Mutating an antibody Fv against a barstar domain protein

The target is a barstar (barnase inhibitor) domain-containing protein from Alphaproteobacteria.

Target sequence: MSASDPLRTLGEHASVTHMKVIRLDASGWRSPEDFYSALLPQLEAPDWHGRNLNALEESLRDGDINKVEPPFKVVVKDAPSEMGDFLSEVAAVFNDVRDATRAEISFEAI

Starting heavy chain (HC) and light chain (LC), each numbered sequentially: VH: QVQLQQSGPELEKPGASVKISCKASGYGASDAIINWVKQSHGKSLEWIGLIDLGNGSTSYNQKFRGKATLTVDKSSSTAYMDLLSLTSEDSAVYFCARDSNALEMIGYWGSGTPVTVSS VL: DIELTQSPAIMSASPGEKVTMTCSASSSVKHLHWYQQKSGTSPKRWIYDASNLFSGVPGRFSGSGSGNSYSLTISSVEAEDDATYYCQQKEDSIFTFGSGTKVEIK

This is the structural model for those sequences.
């Protein structure tokens, strides 16, 4: 007797699971400061949260700092080309946190 | 993960000096801010000062100026504290502790270095 | 030059009792934090910005206050709460600890 594929059955169940998506419009951004101003309120970070990558990595790693907890995805849309290097560093921070903690977070710039 | 490794217990005579260490590891260790905190037996916590491992900048509690000197070895992300002209009042556990960049508080503590000054 | 004064310095409580301790600042502070320290150990992060519990802190703990007056409450103490509790603030790269409240469980 062949059992039904448990993964296919669970996959249909899992397809109704929601992930929070944080969408940021970067079309007017001029500096990393604009990124933090857009993202940190969406994470419900402390008002005095540091505005640098070390602080962001800390608060993404430490689930007790920001009130919005995984799973979530950050999507940055229409960033100016001069923001590309910085956004690559942000993506690296998200990857490092995910790899170190298994937190279900991701970052995309489109 | 953030970790702080402190040097082991010290037993010293009055008038001597001692140097204790605190090695930071984990994300951001090379530019961490390291605080030093004294706790005498049965007493409260006293903040001694801090050092920025990235640039060597320091800030001191006035009470400890002339008693404590904070230095850094940037290549190893290690903070040092020298305690000078030891007396029995310097007998304590000395903690190093790393700031939380996100919360502006002492976030991560070392296990402490006991220093005993005997006559 | 902010001073933090904690009261009481020492208190005794029986399991199940509600306890409240205070931290008073000599002037208004921006962000007031709490640490728990058990005998022979390093302090642990306990509460940040007056009222936010760190992971692993039991729900019977709560914090409140603003400006220059803050409190930490344990709604129903347990034996494991036997510890000293310190408040702390930072201003201009200067850290200040409160004097501590030692809680002894009978």
């Amino acid at each position: 007797m062949s059992a039904s594929d448990p993964l296919r059955t669970l996959g249909e169940h899992a397809s109704v699971t929601h992930m929070k998506v944080i969408r940021l419009d970067a079309s007017g951004w001029r500096s990393p400061e604009d990124f933090y101003s857009a993202l940190l309120p969406q994470l419900e970070a402390p008002d005095w949260h540091g505005r640098n990558l070390n602080a962001l990595e800390e608060s993404l790693r430490d689930g007790d700092i920001n009130k919005v907890e995984p799973p979530f995805k950050v999507v940055v849309k229409d960033a100016p080309s001069e923001m590309g290097d910085f956004l690559s560093e942000v993506a690296a921070v998200f990857n490092d946190v995910r790899d170190a903690t298994r937190a279900e977070i991701s970052f995309e710039a489109i | 993960q953030v970790q702080l490794q402190q040097s082991g217990p010290e037993l010293e005579k009055p008038g001597a000096s001692v140097k204790i260490s605190c090695k930071a590891s984990g994300y951001g260790a090379s530019d961490a801010i390291i605080n030093w905190v004294k706790q005498s037996h049965g007493k409260s916590l006293e903040w001694i000062g801090l050092i920025d491992l990235g640039n060597g900048s320091t800030s001191y509690n006035q009470k400890f100026r002339g008693k404590a000197t904070l230095t850094v070895d940037k290549s190893s992300s290690t903070a040092y504290m020298d305690l000078l002209s030891l007396t029995s009042e310097d007998s304590a556990v000395y903690f190093c502790a790393r700031d939380s960049n996100a919360l502006e508080m002492i976030g991560y503590w070392g296990s402490g270095t006991p220093v005993t000054v005997s006559s | 030059d902010i001073e933090l004064t904690q009261s009481p310095a020492i208190m005794s409580a029986s399991p199940g009792e509600k306890v409240t301790m205070t931290c008073s600042a000599s002037s208004s502070v921006k962000h007031l934090h709490w640490y728990q320290q058990k005998s022979g150990t390093s302090p642990k992060r306990w509460i940040y910005d007056a009222s936010n519990l760190f992971s692993g802190v039991p729900g019977r703990f709560s914090g409140s206050g603003s400006g220059n007056s803050y409190s930490l409450t344990i709604s129903s103490v347990e034996a494991e709460d036997d510890a000293t509790y310190y408040c702390q603030q930072k201003e201009d790269s200067i850290f200040t600890f409160g004097s501590g409240t030692k809680v002894e469980i009978k």

Every structure and every effect on binding described here comes from computation rather than experiment.

1. The first design combines HC Ala102Tyr in CDR-H3 with LC Tyr48Asp in the framework, and it ranks lower than the starting Fv. Neither antibody can be placed reliably on the target, so no contact explains the difference. The start remains the parent sequence, the best so far and the one that receives the next mutations.

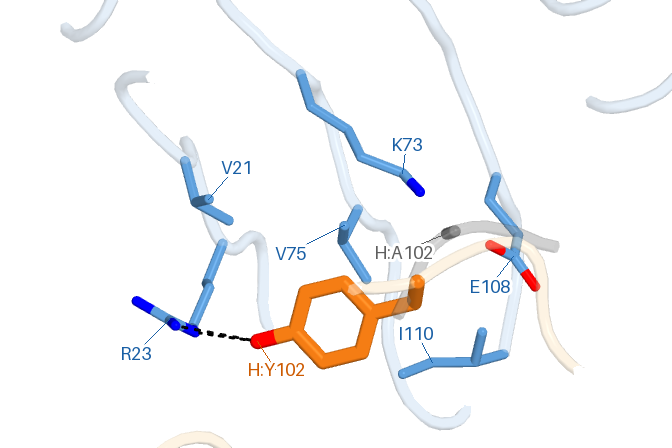
HC Ala102Tyr, with the old binder laid onto the new pose, shows the old side chain in gray, the new one in orange, and target residues including Arg23, Lys73 and Glu108 in blue. Here and below, any dashes link polar atoms that lie close in one sampled model; the discussion ignores those that don't recur across predictions.

2. With HC Tyr108Ala in CDR-H3 and LC Asn52Leu in CDR-L2, predicted binding is weaker. One mutation removes an aromatic ring and the other a polar amide, but without a dependable model of the complex we cannot say which matters.

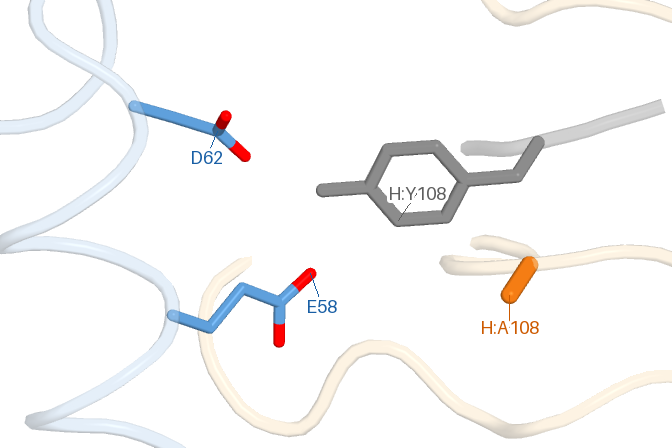
HC Tyr108Ala is shown with target Glu58 and Asp62.

3. HC Tyr27Thr in CDR-H1, HC Ala102Ser and LC Phe54Arg in CDR-L2 go in together, and predicted affinity falls. All three make their sites more polar. The binding mode is still undefined, leaving no contacts to interpret.

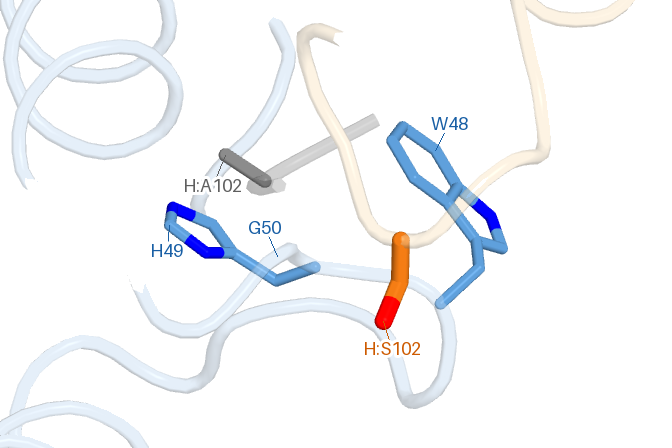
HC Ala102Ser appears with target Trp48, His49 and Gly50, the old binder superimposed on the new pose.

4. The design carrying HC Asp31Glu in CDR-H1, HC Leu103Tyr in CDR-H3 and LC Ser55Thr in CDR-L2 is expected to be a weaker binder. Each side chain grows, but the orientation on the target is too uncertain to offer a reason.

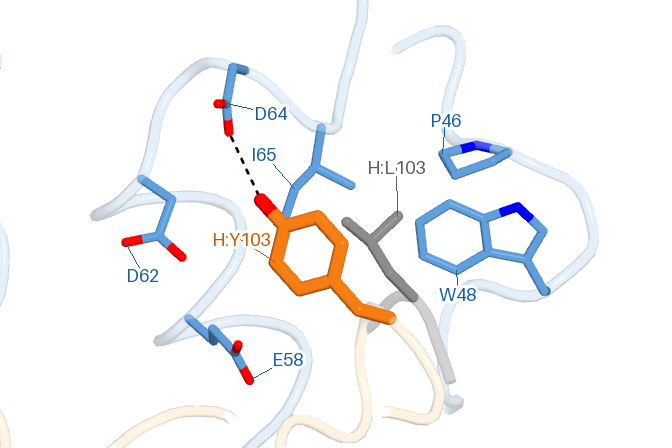
HC Leu103Tyr is drawn with target residues including Pro46, Trp48 and Ile65.

5. Pairing HC Tyr27Lys with HC Asn101Phe makes predicted binding far stronger, and the Fv now settles into a well-defined position. In CDR-H1, HC Lys27 lies against target Glu57 and forms salt bridges with it and target Asp96. In CDR-H3, HC Phe101 rests on the target helix at Asn54, Ala55 and Glu58, while its backbone hydrogen-bonds to that glutamate. A positive charge suits the acidic pair, and a broad ring can plausibly cover the surface around the small alanine, though the gain cannot be assigned to either mutation alone. Both enter the parent sequence.

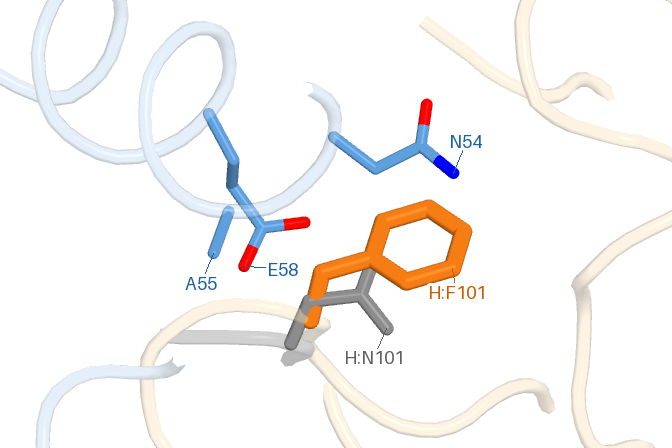
HC Asn101Phe is shown with target Asn54, Ala55 and Glu58.

6. Next come HC Asp31Ser, HC Phe101Met and HC Ala102Met, and predicted affinity falls sharply. In the parent sequence, HC Asp31 hydrogen-bonds to target Asn54, while HC Ala102 sits against target His49 and Ala55 and makes a main-chain hydrogen bond with target Gly50. The mutant has no reliable placement. So close a backbone approach may leave little room for methionine, but the aspartate and the neighboring ring are also gone.

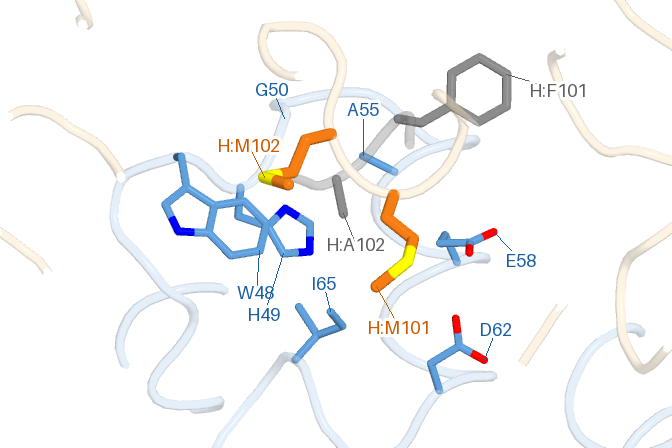
HC Ala102Met and HC Phe101Met appear with target residues including His49, Gly50, Ala55 and Glu58.

7. A design with HC Leu103Ile, HC Tyr108Arg and LC Phe54Val ranks far lower, and its binding mode becomes uncertain. HC Leu103 ordinarily nestles against target Trp48 and Ile65, and HC Tyr108 leans on target Glu58 and hydrogen-bonds to target Asp62. LC Phe54 only grazes target Asp64, so the HC mutations are the likelier culprits, even though arginine looks attractive beside those acids.

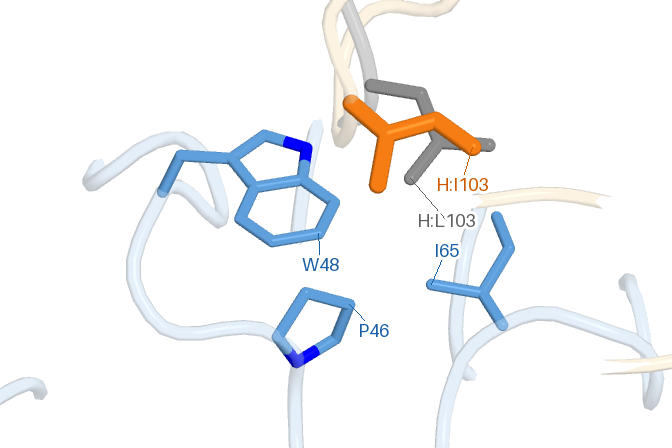
HC Leu103Ile is drawn with target Pro46, Trp48 and Ile65.

8. HC Phe101Arg, together with LC His31Met in CDR-L1, gives much weaker predicted binding. The mutations replace the ring on the target helix and a histidine that touches target Trp48, and no convincing complex remains. Nearby target Glu58 might seem to invite arginine, but any attraction appears insufficient to offset the two changes.

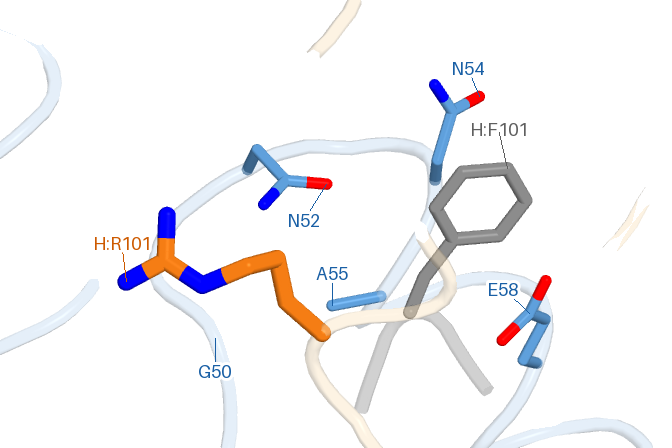
HC Phe101Arg is shown with target Gly50, Asn52, Asn54, Ala55 and Glu58.

9. With HC Phe101Leu alone, the Fv is expected to be a far weaker binder. Leucine is still hydrophobic and has the same backbone groups to offer target Glu58, yet the defined binding mode disappears. This suggests that covering target Asn54, Ala55 and Glu58 takes the size or flatness of the ring.

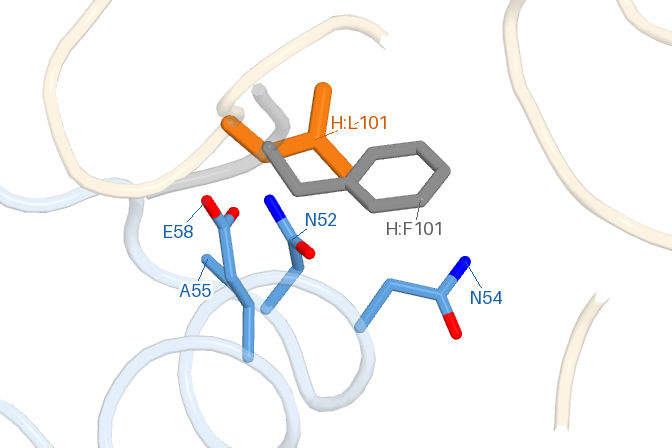
HC Phe101Leu appears with target Asn52, Asn54, Ala55 and Glu58.

10. When HC Leu103Asp is combined with LC Leu53Ala in CDR-L2, predicted affinity falls steeply and the docking becomes unreliable. LC Leu53 has only a glancing contact with target Asp64. The more probable cost is putting a carboxylate where HC Leu103 meets the nonpolar side chains of target Trp48 and Ile65.

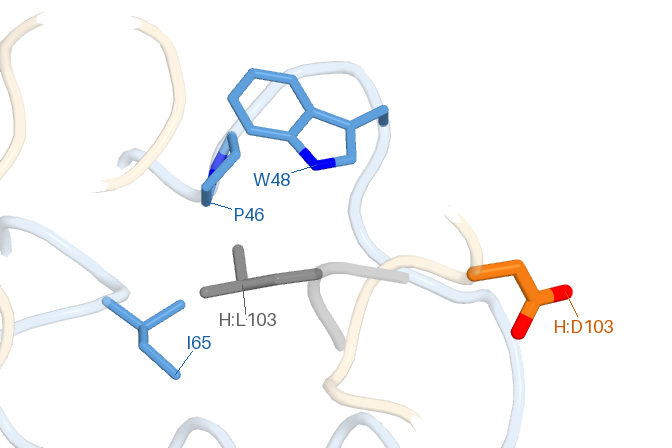
HC Leu103Asp is laid onto the earlier design's pose, with target Pro46, Trp48 and Ile65.

11. HC Tyr108Gly plus LC Ser55Ala ranks far below the parent sequence, with no trustworthy placement. Glycine can neither cover target Glu58 nor reach target Asp62 as tyrosine does, and it may loosen the loop. LC Ser55 bonds to target Asp64 through its own backbone, which alanine retains, so suspicion falls mainly on the missing tyrosine.

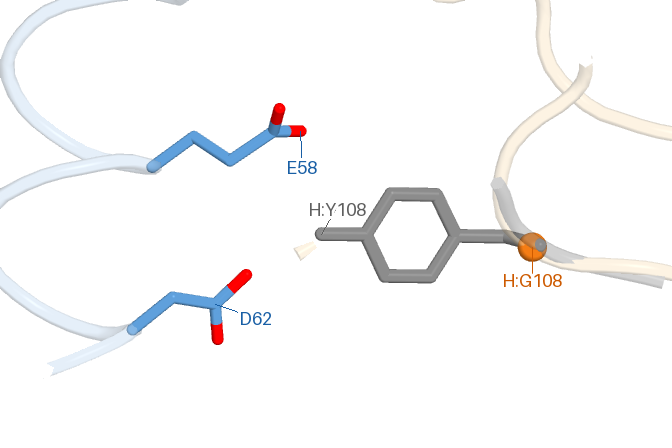
HC Tyr108Gly is overlaid on the earlier design's pose, with target Glu58 and Asp62.

12. Introducing HC Gly28Phe in CDR-H1 with HC Phe101Met and HC Leu103Met leaves predicted binding far weaker, although this complex is well defined. HC Phe28 turns a marginal contact with target Asn54 into packing against target Leu53, Asn54, Glu57 and Val93. HC Met103 keeps the leucine's partners, while HC Met101 gains a main-chain hydrogen bond with target Gly50 but no longer packs against target Glu58. Elsewhere, the salt bridges from HC Lys27 to target Glu57 and HC Arg98 to target Glu58 break, and HC Arg98 replaces HC Asp31 in bonding to target Asn54. The added nonpolar contact apparently cannot make up for losing those bridges and the HC Phe101 ring.

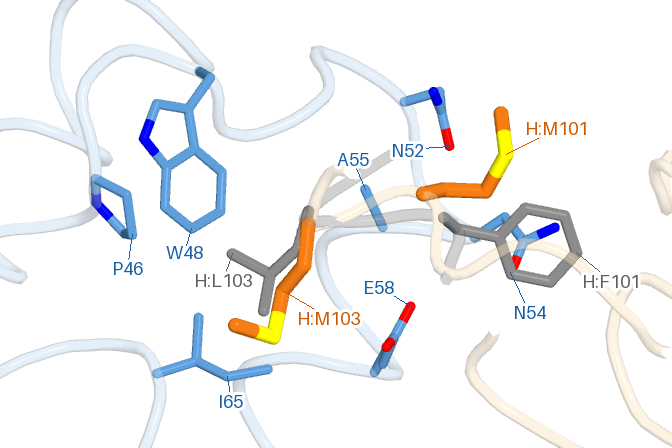
HC Phe101Met and HC Leu103Met are shown with target residues including Trp48, Asn54, Ala55, Glu58 and Ile65.

13. The single mutation HC Leu103Asn makes predicted affinity fall a long way. The Fv loses its clear position on the target. Asparagine is close to leucine in size but polar, so the patch formed by target Trp48 and Ile65 probably needs a hydrophobic partner.

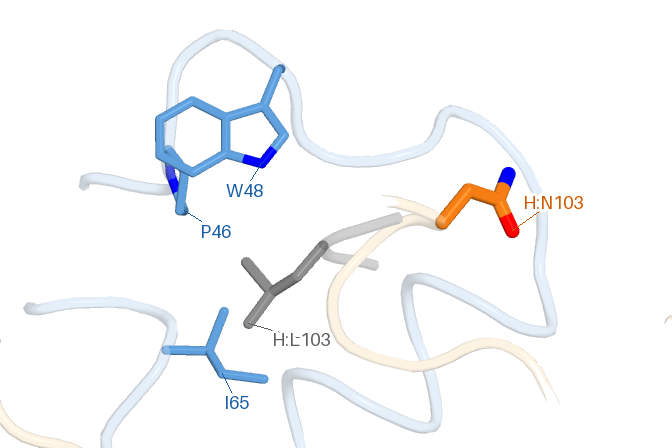
HC Leu103Asn is superimposed on the earlier design's pose, with target Pro46, Trp48 and Ile65.

14. HC Asp99Asn and HC Glu104Met in CDR-H3, along with LC Tyr48Trp, yield a design that ranks higher. LC Tyr48 contacts target Asp64 and Ile65 and hydrogen-bonds to their backbone, whereas the larger tryptophan lies against target Pro46, Trp48 and Ile65. HC Met104 brushes target Trp48 and Gly50, where the glutamate has no lasting contact, and HC position 99 has no consistent partner in either form. The gain comes despite losing the HC Ala102 backbone bond to target Glu58 and the packing of HC Leu103 on target Trp48. Better nonpolar coverage and less negative charge near an acidic surface could both contribute. All three mutations join the parent sequence.

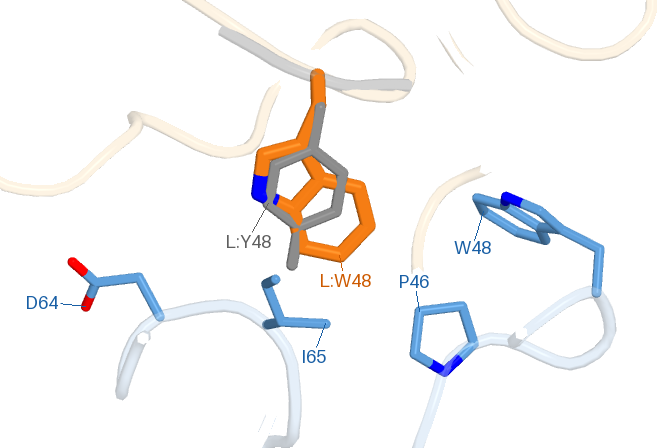
LC Tyr48Trp is drawn with target Pro46, Trp48, Asp64 and Ile65.

15. With HC Ala102Trp and HC Leu103Ile, the design is expected to be a much weaker binder, and its placement is unresolved. Tryptophan probably overfills the alanine's space against target His49 and Ala55. Isoleucine, branching nearer the main chain, could also disturb the leucine's contact with target Ile65 or its backbone hydrogen bond to target Trp48.

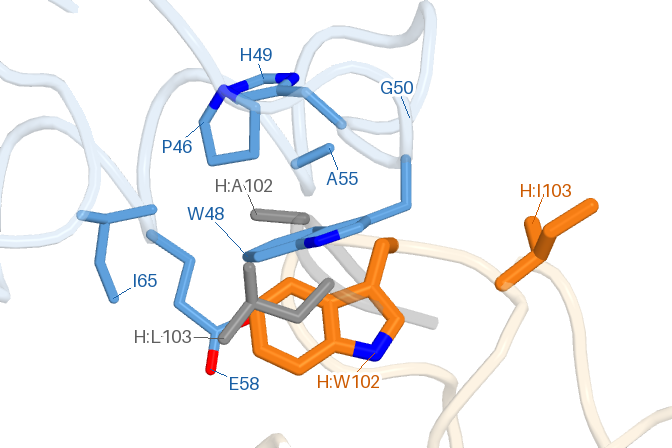
HC Ala102Trp and HC Leu103Ile appear with target residues including Trp48, His49, Gly50, Ala55 and Ile65.

16. LC Lys90Glu reverses a charge in CDR-L3, and predicted affinity rises. Neither side chain makes a persistent contact with the target, so direct interactions do not explain the gain; an effect on loop conformation is one possibility. The mutation is kept.

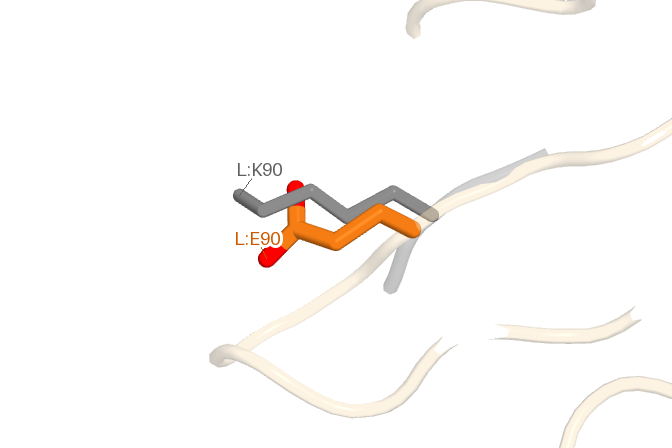
LC Lys90Glu is shown with no target residue close enough to draw.

Design 16 is the best overall and ranks far higher than the start. It carries HC Tyr27Lys, Asp99Asn, Asn101Phe and Glu104Met, with LC Tyr48Trp and Lys90Glu, and its complex is predicted with confidence.

Final sequence: VH: QVQLQQSGPELEKPGASVKISCKASGKGASDAIINWVKQSHGKSLEWIGLIDLGNGSTSYNQKFRGKATLTVDKSSSTAYMDLLSLTSEDSAVYFCARNSFALMMIGYWGSGTPVTVSS VL: DIELTQSPAIMSASPGEKVTMTCSASSSVKHLHWYQQKSGTSPKRWIWDASNLFSGVPGRFSGSGSGNSYSLTISSVEAEDDATYYCQQEEDSIFTFGSGTKVEIK

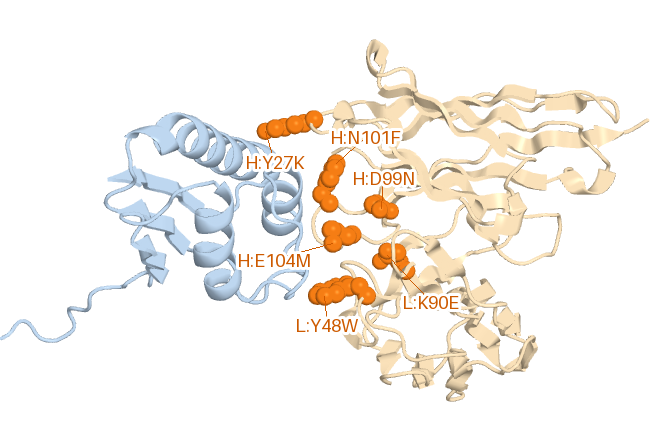
The whole final complex shows the target in pale blue, the binder in pale orange, and side chains that differ from the start as orange spheres.

Against this target, the predictions favor a closely fitted, nonpolar CDR-H3. The clearest evidence supports phenylalanine at HC 101, over the target helix, and leucine at HC 103, beside target Ile65. Between them, a small HC Ala102 appears to let the backbone reach target Gly50 and Glu58, both of which it hydrogen-bonds in the final model. HC Met104 and LC His31, Trp48 and Asp49 gather around the target's Trp48.

Around that core, the favored design answers the target's acids with basic residues and hydrogen-bond donors. HC Lys27 pairs with target Glu57 and Asp96, HC Arg98 with target Glu58, and LC Arg45 with target Asp62, while HC Tyr108 bonds to both of those last two acids. HC Asp31 adds a hydrogen bond to target Asn54, and glutamate is preferred to lysine at LC 90 without an evident partner.

The predictions argue against giving up the ring at HC 101 or putting a polar residue at HC 103. Less certainly, since these mutations come in combinations, they also disfavor bulk at HC 102, replacing HC Tyr108, and extra packing bought at the cost of salt bridges.